The target was subunit C of a bacterial NADH-quinone oxidoreductase, the respiratory enzyme also known as complex I.

Target sequence: MTPERFSRQLEQFFGTEARFADKGGAQWEVKIPRDRCLPLLSFCRENSFVHLAFVSAIDWIGEDEIELVYHLWSYEHRVHVLVKTRLEREKPWMFTAYRLWGHAQAYEQEIHEMMGVFFLGNPDLSSLFLHNWKDRPPLRKDFDSRAYSMKAYTLSGLGLAPEDEEDANVPS

The design began as a helical minibinder of 65 residues.

Starting sequence: DIEKEILIDAAKSMKKALKEYKEKVKNGSNPEDDRQYKKLKEIKESFKAALKDSGYEELIPIIFD

Predicted complex (target, then binder):
């Protein structure tokens, strides 16, 4: 499958809501609104992207958003797809991907603990939703902590060591 | 219908979280619990809007009954 063919399929099924980019190096990017993200993930899975490598999150403090990144792989086409969606920081919720990929559950739990995102329908999160909100400091004061957490999530998913950088903005 | 199952799971999860937080607010004096409960209610309304936009509005009264 070529990037042009995949992009046309996305436009056919999602219109302008799915924004495709070929990042080169057999890596594609699709940006999608939250409410269409689950159908898009399902579409990708039905179209050979059967492997969820990991899920990561990025805290865009200056934009008042949290970005989720679903890292998908196609063994058939040997291509990565990064599915990206933005959540409002004050209403940070997403549908669970648990029924699409069972191991998404653990990534969602980690992101919830670190970023406060509510993954609705995740079977392990009911008590953690309440605990993390109660025990976590307000979202404004720990730039270095949040950046460290983002790098740690990315590292565990990719198997890469992060650079320890003084400006703690997102590495992706 | 896997999307419908996911939406039902999500709604059950939200209902449980709201119930638990409502009890924490009733039984506690922690202002943080009240703030978090208000935020959960905002998330509930955002989720209900998503159900309407996805054509699953009929699930709302069944789930949040």
């Amino acid at each position: 499958m070529t990037p042009e063919r995949f992009s046309r399929q996305l436009e056919q099924f999602f219109g302008t809501e799915a924004r495709f980019a070929d990042k080169g190096g057999a890596q594609w990017e699709v940006k999608i609104p939250r409410d269409r993200c689950l159908p898009l993930l399902s579409f990708c899975r039905e179209n050979s992207f059967v492997h969820l490598a990991f899920v990561s999150a990025i805290d865009w403090i200056g934009e008042d958003e949290i970005e989720l990144v679903y890292h998908l792989w196609s063994y058939e086409h040997r291509v990565h797809v990064l599915v990206k969606t933005r959540l409002e920081r004050e209403k940070p919720w997403m549908f669970t991907a648990y029924r699409l990929w069972g191991h998404a559950q653990a990534y969602e739990q980690e992101i919830h603990e670190m970023m406060g995102v509510f993954f609705l329908g995740n079977p392990d999160l009911s008590s953690l939703f309440l605990h993390n909100w109660k025990d976590r400091p307000p979202l404004r004061k720990d730039f270095d902590s949040r950046a460290y957490s983002m790098k740690a999530y990315t590292l565990s998913g990719l198997g890469l060591a992060p650079e320890d950088e003084e400006d703690a903005n997102v590495p992706s | 219908d896997i999307e419908k199952e996911i939406l039902i799971d999500a709604a059950k999860s939200m209902k449980k979280a709201l119930k638990e937080y409502k009890e924490k607010v009733k039984n506690g004096s922690n202002p943080e619990d009240d703030r978090q409960y208000k935020k959960l209610k905002e998330i509930k309304e955002s989720f209900k809007a998503a159900l309407k936009d996805s054509g699953y509005e009929e699930l709302i009264p069944i789930i949040f009954d």

The site centred on the target's W93, F95, F118 and L120, a hydrophobic patch on its strands, bordered by a helix bearing L38 and loops bearing K91 and R99. The binder laid its first two helices across this surface. All structures here were predicted, and the effect of each mutation was inferred from those predictions, with nothing measured. Mutations always refer to the binder.

The first trial was I6→L, in the first helix, where isoleucine rested against the target's L38 and R99. Compared with the starting design, it produced looser predicted binding. The model could no longer place the binder with confidence. The two side chains are equally large, so shape may have mattered: isoleucine branches next to the backbone, leucine one carbon farther out.

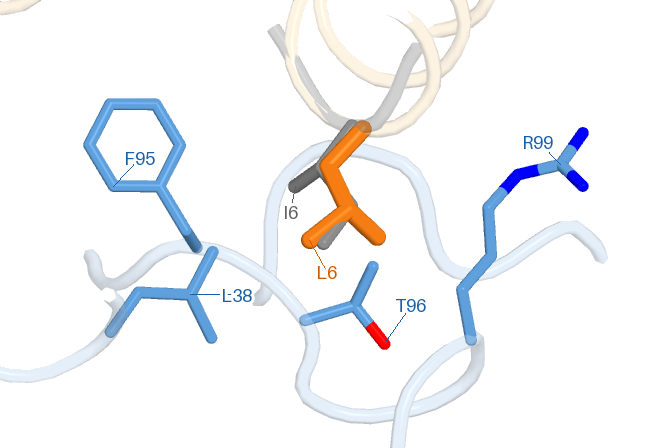
I6→L near the target's L38, F95 and R99, with the old side chain gray, the new one orange and target residues blue. Throughout, dashed lines are the polar contacts of just the one model drawn; a bond that most other predictions lack is treated as absent in the text.

Binding was next evaluated for A10→N, at a first-helix alanine touching the target's L120. The mutation was predicted to hurt binding, and no reliable pose emerged. A larger, polar amide probably fitted poorly against this hydrophobic surface.

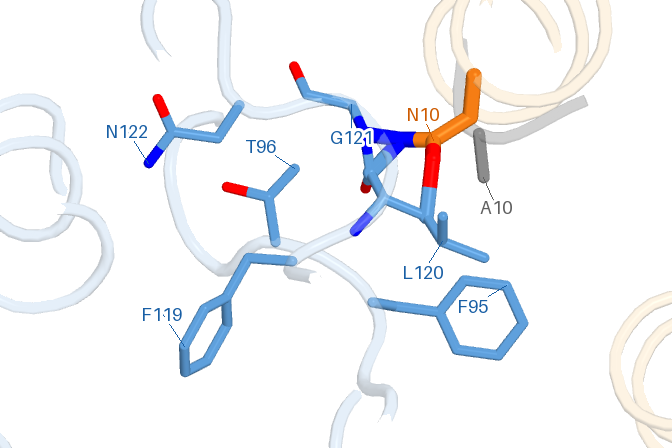
A10→N beside the target's F95, L120 and G121.

D9→G replaced an aspartate that formed a salt bridge with the target's R99. In the model, it appeared to impair binding severely, leaving the binder's position uncertain. Glycine removes the charge and also tends to destabilize helices, and either could have contributed.

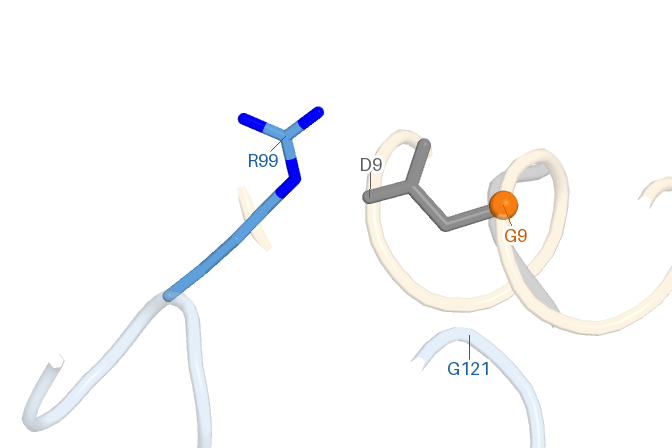
D9→G, laid onto the earlier pose, with the target's R99 and G121.

In the second helix, E42→L changed a glutamate lying against the target's K91. Relative to the starting design, it gave weaker computed binding, with no dependable pose. An acid may simply be a better neighbour for lysine than leucine is.

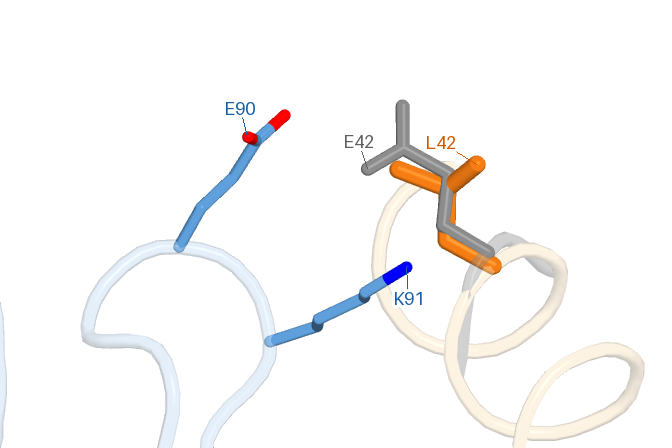
E42→L near the target's E90 and K91.

A50→E was evaluated farther along that helix, where alanine sat against the target's W93. It hurt predicted binding, and the complex was again unresolved. Glutamate would likely have crowded the ring while bringing negative charge near the target's D35.

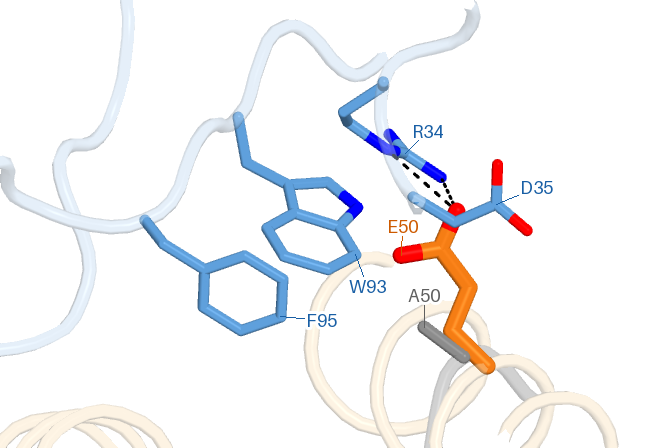
A50→E among the target's R34, D35, W93 and F95.

I6→T/S13→F/M14→A altered three first-helix positions. I6 touched the target's L38 and R99, S13 grazed its L120 and G121, and M14 leaned on its L120. The combination appeared to impair modelled binding greatly. With no trustworthy pose and three simultaneous changes, this trial could not identify the cause.

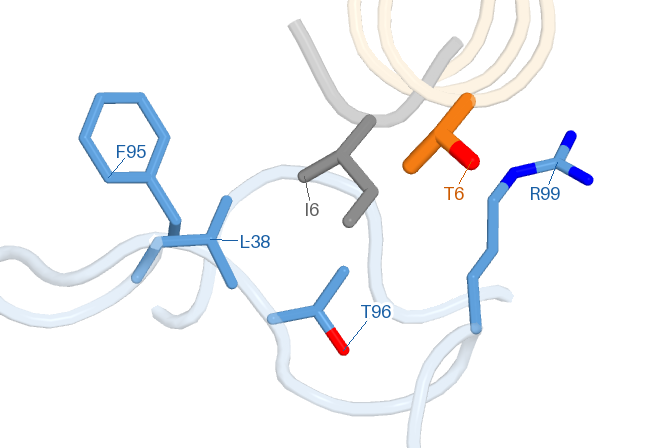
I6→T from the triple mutant, laid onto the earlier pose, with the target's L38, F95 and R99.

I6→T was then tried alone, at the same spot beside the target's L38 and R99. Against the starting design, it produced tighter predicted binding and became the best design so far. Threonine kept the contact with L38 but left R99. Elsewhere, the binder's E3 reached the target's L38, and its A17 and Y21 met the target's F129. Threonine retains isoleucine's early branch in a smaller side chain, which may explain why it succeeded where leucine had not. The result also pointed to S13→F, M14→A or both as the trouble in the triple mutant.

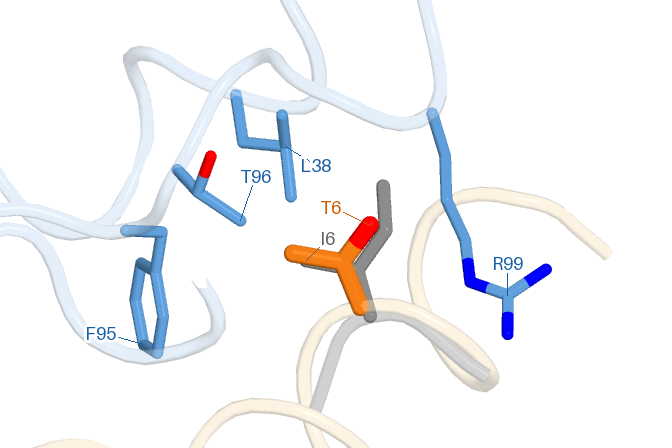
I6→T beside the target's L38, F95 and R99.

With T6 carried forward, binding was evaluated for D53→I, at a second-helix aspartate close to the like charge of the target's D35. The mutation was predicted to hurt binding. Isoleucine lay against the target's D35 and R36. Removing a repulsion was evidently not enough, perhaps because this charged edge preferred a polar partner.

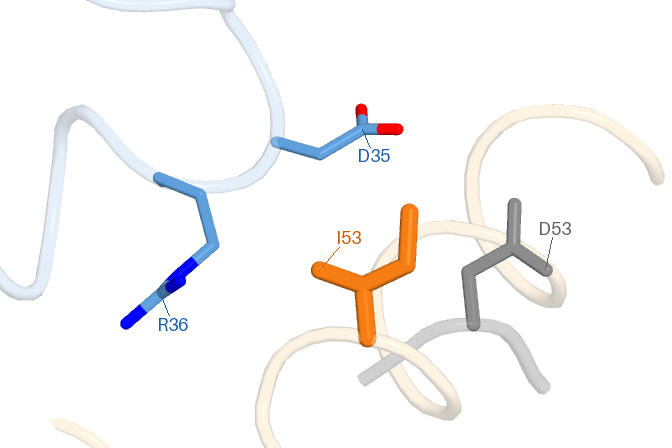
D53→I beside the target's D35 and R36.

A17→L/Q36→M/S54→L spanned both helices. A17 touched the target's F129, Q36 rested on its W133, and S54 only brushed its D35. Together they appeared to have no real effect on predicted binding and were not kept. The binder, however, docked differently: L17 met the target's P39 and F95, M36 its L38 and P39, and L54 its F129 and L130. The tie therefore said little about how each would behave in the original arrangement.

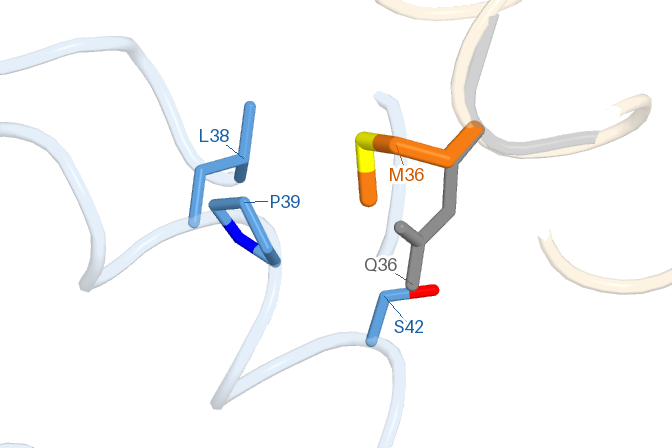
Q36→M near the target's L38, P39 and S42, with the old binder laid onto the new pose.

D9→W put a large aromatic residue in place of the aspartate paired with the target's R99. Compared with the best design so far, it produced much looser predicted binding and no convincing pose. Tryptophan and glycine lie at opposite extremes of size, so the lost salt bridge was a plausible common cause.

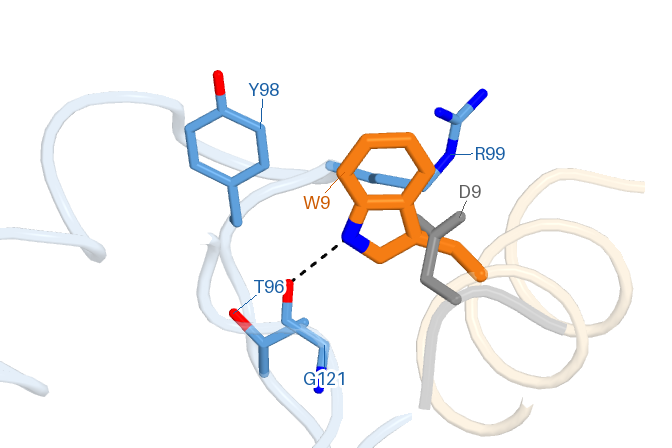
D9→W near the target's T96, Y98, R99 and G121.

E32→K was evaluated in the second helix, where glutamate skimmed the target's W133 and K134. It neither helped nor hurt computed binding and was set aside. Lysine made similarly faint contacts, adding the target's D35-distant D135. The position was probably too peripheral for its charge to matter.

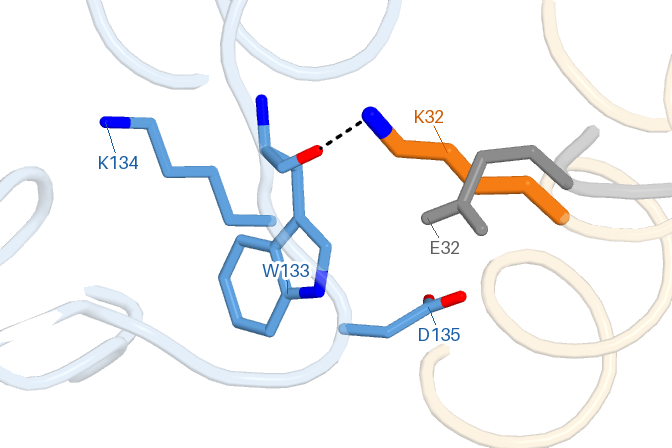
E32→K near the target's W133, K134 and D135.

E3→M changed a first-helix glutamate resting on the target's L38 and P39. It appeared to leave predicted binding unchanged and was not adopted. Methionine kept both contacts and reached the target's S42, suggesting a tolerant position where extra contact alone earned little.

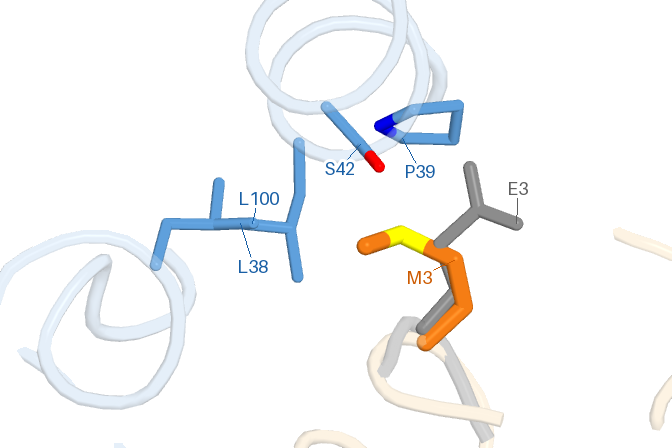
E3→M beside the target's L38, P39 and S42.

A17→V enlarged the alanine touching the target's F129. Relative to the best design so far, it gave far weaker modelled binding, and the pose became uncertain. There may have been little room here, and valine also favours helices less than alanine does. Leucine had been tolerated at this position only with other mutations and in a different pose.

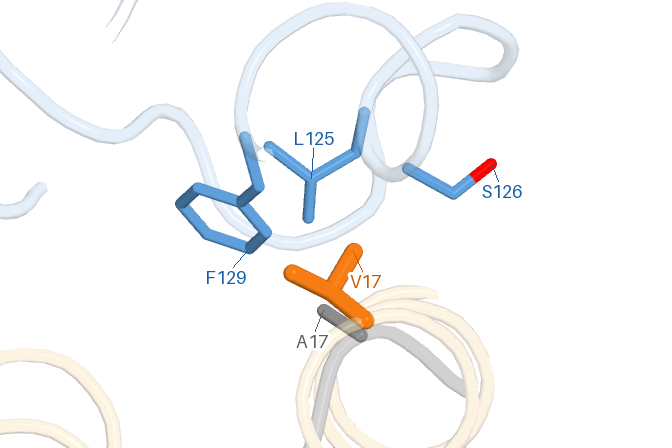
A17→V, laid onto the earlier pose, with the target's L125, S126 and F129.

Binding was then evaluated for S46→A, at a second-helix serine that both touched and hydrogen-bonded to the target's W93. The mutation hurt predicted binding. Alanine still touched the ring but could not form the bond, and the binder also lost contacts from E3 to the target's L38 and from F47 to W93. The hydroxyl seemed to help seat the binder.

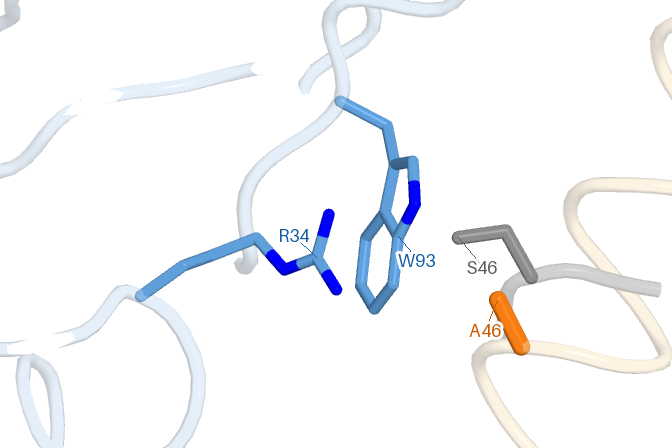
S46→A beside the target's R34 and W93.

E3→L/L7→Y/M14→L returned to the first helix, where E3 touched the target's L38 and P39, L7 its F95, and M14 its L120. The set appeared to improve predicted binding, and all three were carried forward. Each kept its old partners, while L3 added the target's S42 and Y7 added its L38. Meanwhile, the binder's Y21 left the target's F129, and its L40 left F118. A better fit along the hydrophobic surface was a reasonable explanation, but no single mutation could be credited.

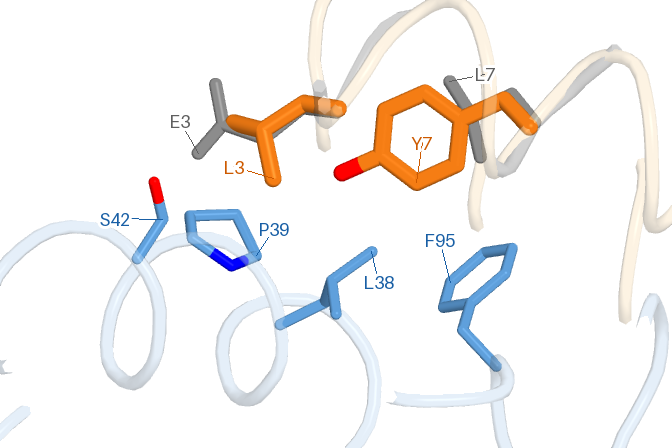
E3→L and L7→Y among the target's L38, P39, S42 and F95.

L3→M replaced the new leucine lying against the target's L38, P39 and S42. Compared with the best design so far, it produced equivalent predicted binding, so leucine stayed. Methionine lost S42, the binder's Y7 slipped off L38, and its S54 lost a hydrogen bond to the backbone of the target's D35. Position 3 again looked forgiving.

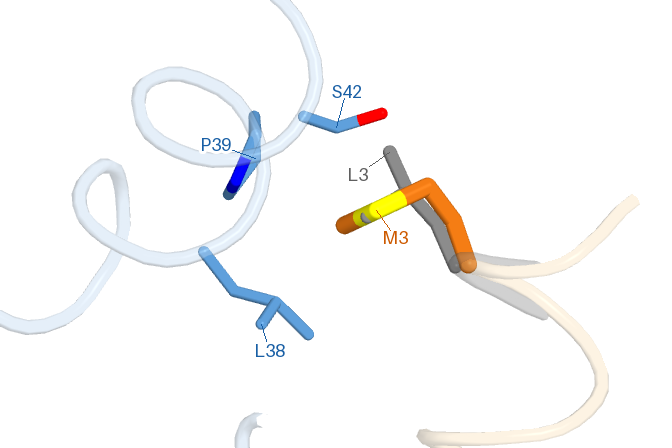
L3→M beside the target's L38, P39 and S42.

E5→M/D9→E/I43→F was evaluated next. E5 touched the target's R99, D9 formed its salt bridge there, and I43, in the second helix, sat on the target's W93 and F118. The combination was predicted to hurt binding badly. M5 and E9 preserved their respective links to R99, while F43 kept W93 and traded F118 for the target's L120, F129 and W133. The binder's E42 gained a salt bridge to the target's K91, and its D53 touched D35. However, the binder's S13 lost its hydrogen bond to the target's G121 backbone, and S46 lost its bonds to the target's R34 and W93. Added bulk may have shifted the helices, though the three effects could not be separated.

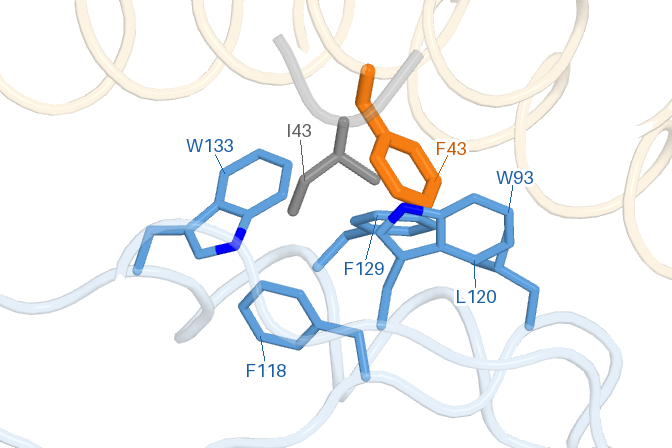
I43→F among the target's W93, F118, L120, F129 and W133.

A10→V enlarged an alanine now nestled against the target's F95 and L120. It appeared to impair computed binding. Valine kept both partners, and the binder's Y21 gained a hydrogen bond to the backbone of the target's L130. But the binder's S13 and S46 lost their bonds to the target's G121 and R34, and I43 left F118. Since asparagine had also fared poorly, the space probably suited only a very small side chain.

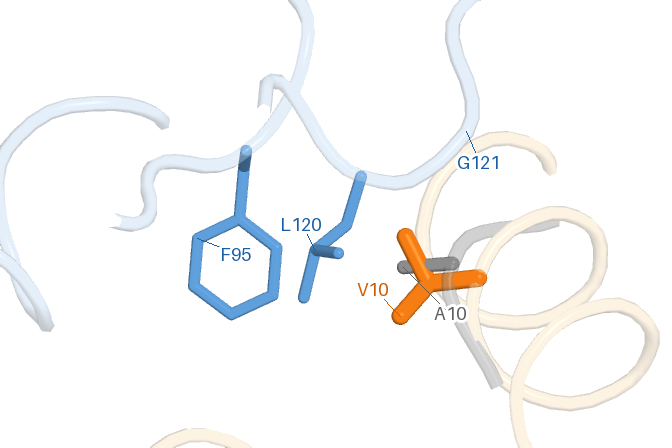
A10→V beside the target's F95, L120 and G121.

S54→L, on its own this time, replaced a second-helix serine hydrogen-bonded to the backbone of the target's D35. Compared with the best design so far, it produced tighter predicted binding and was kept. Leucine gave up the bond and reached the target's F95. The binder's L40 regained the target's F118 and its I43 met K91, while Y7 left L38 and A17 left F129. Covering more of the aromatic patch probably outweighed these losses.

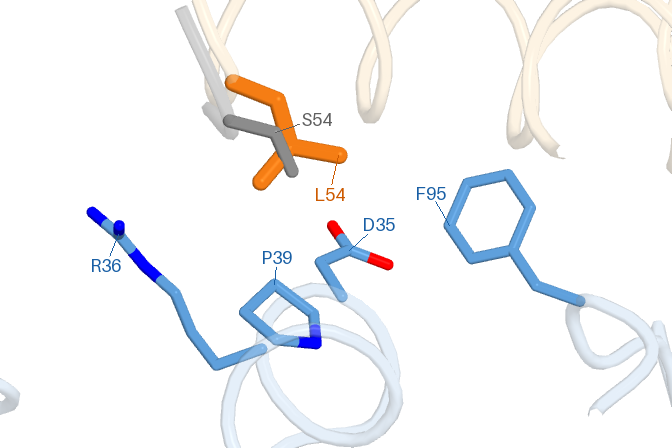
S54→L among the target's D35, R36, P39 and F95.

That design was the best overall. It carried E3→L/I6→T/L7→Y/M14→L/S54→L, had a confidently modelled interface, and was predicted to bind far better than the starting design.

Final sequence: DILKETYIDAAKSLKKALKEYKEKVKNGSNPEDDRQYKKLKEIKESFKAALKDLGYEELIPIIFD

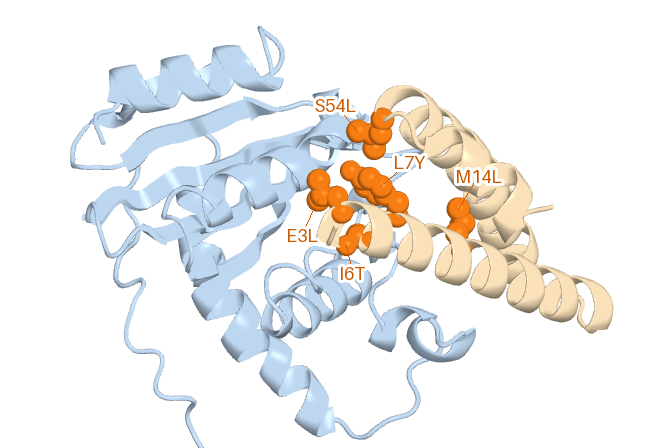
The final complex, with the target pale blue, the binder pale orange and the side chains that differ from the start as orange spheres.

For this target, the predictions favoured hydrophobic cover over W93, F95, F118 and L120, supplied by the binder's Y7, L14, L40, I43, F47 and L54, although of these only L54 was tested alone. They preferred small residues where the helices came close: alanine at binder positions 10, 17 and 50, and threonine at 6, beside the target's L38.

Around that core, they favoured aspartate at binder position 9 for the target's R99, serine at 46 for hydrogen bonds to its W93 and R34, and acids at 42 and 53 near its K91 and R36. Binder positions 3 and 32 tolerated the changes tried. The moves to avoid were enlarging the close-set alanines, removing the S46 hydroxyl, and exchanging the acids at 9, 42 or 53 for uncharged residues.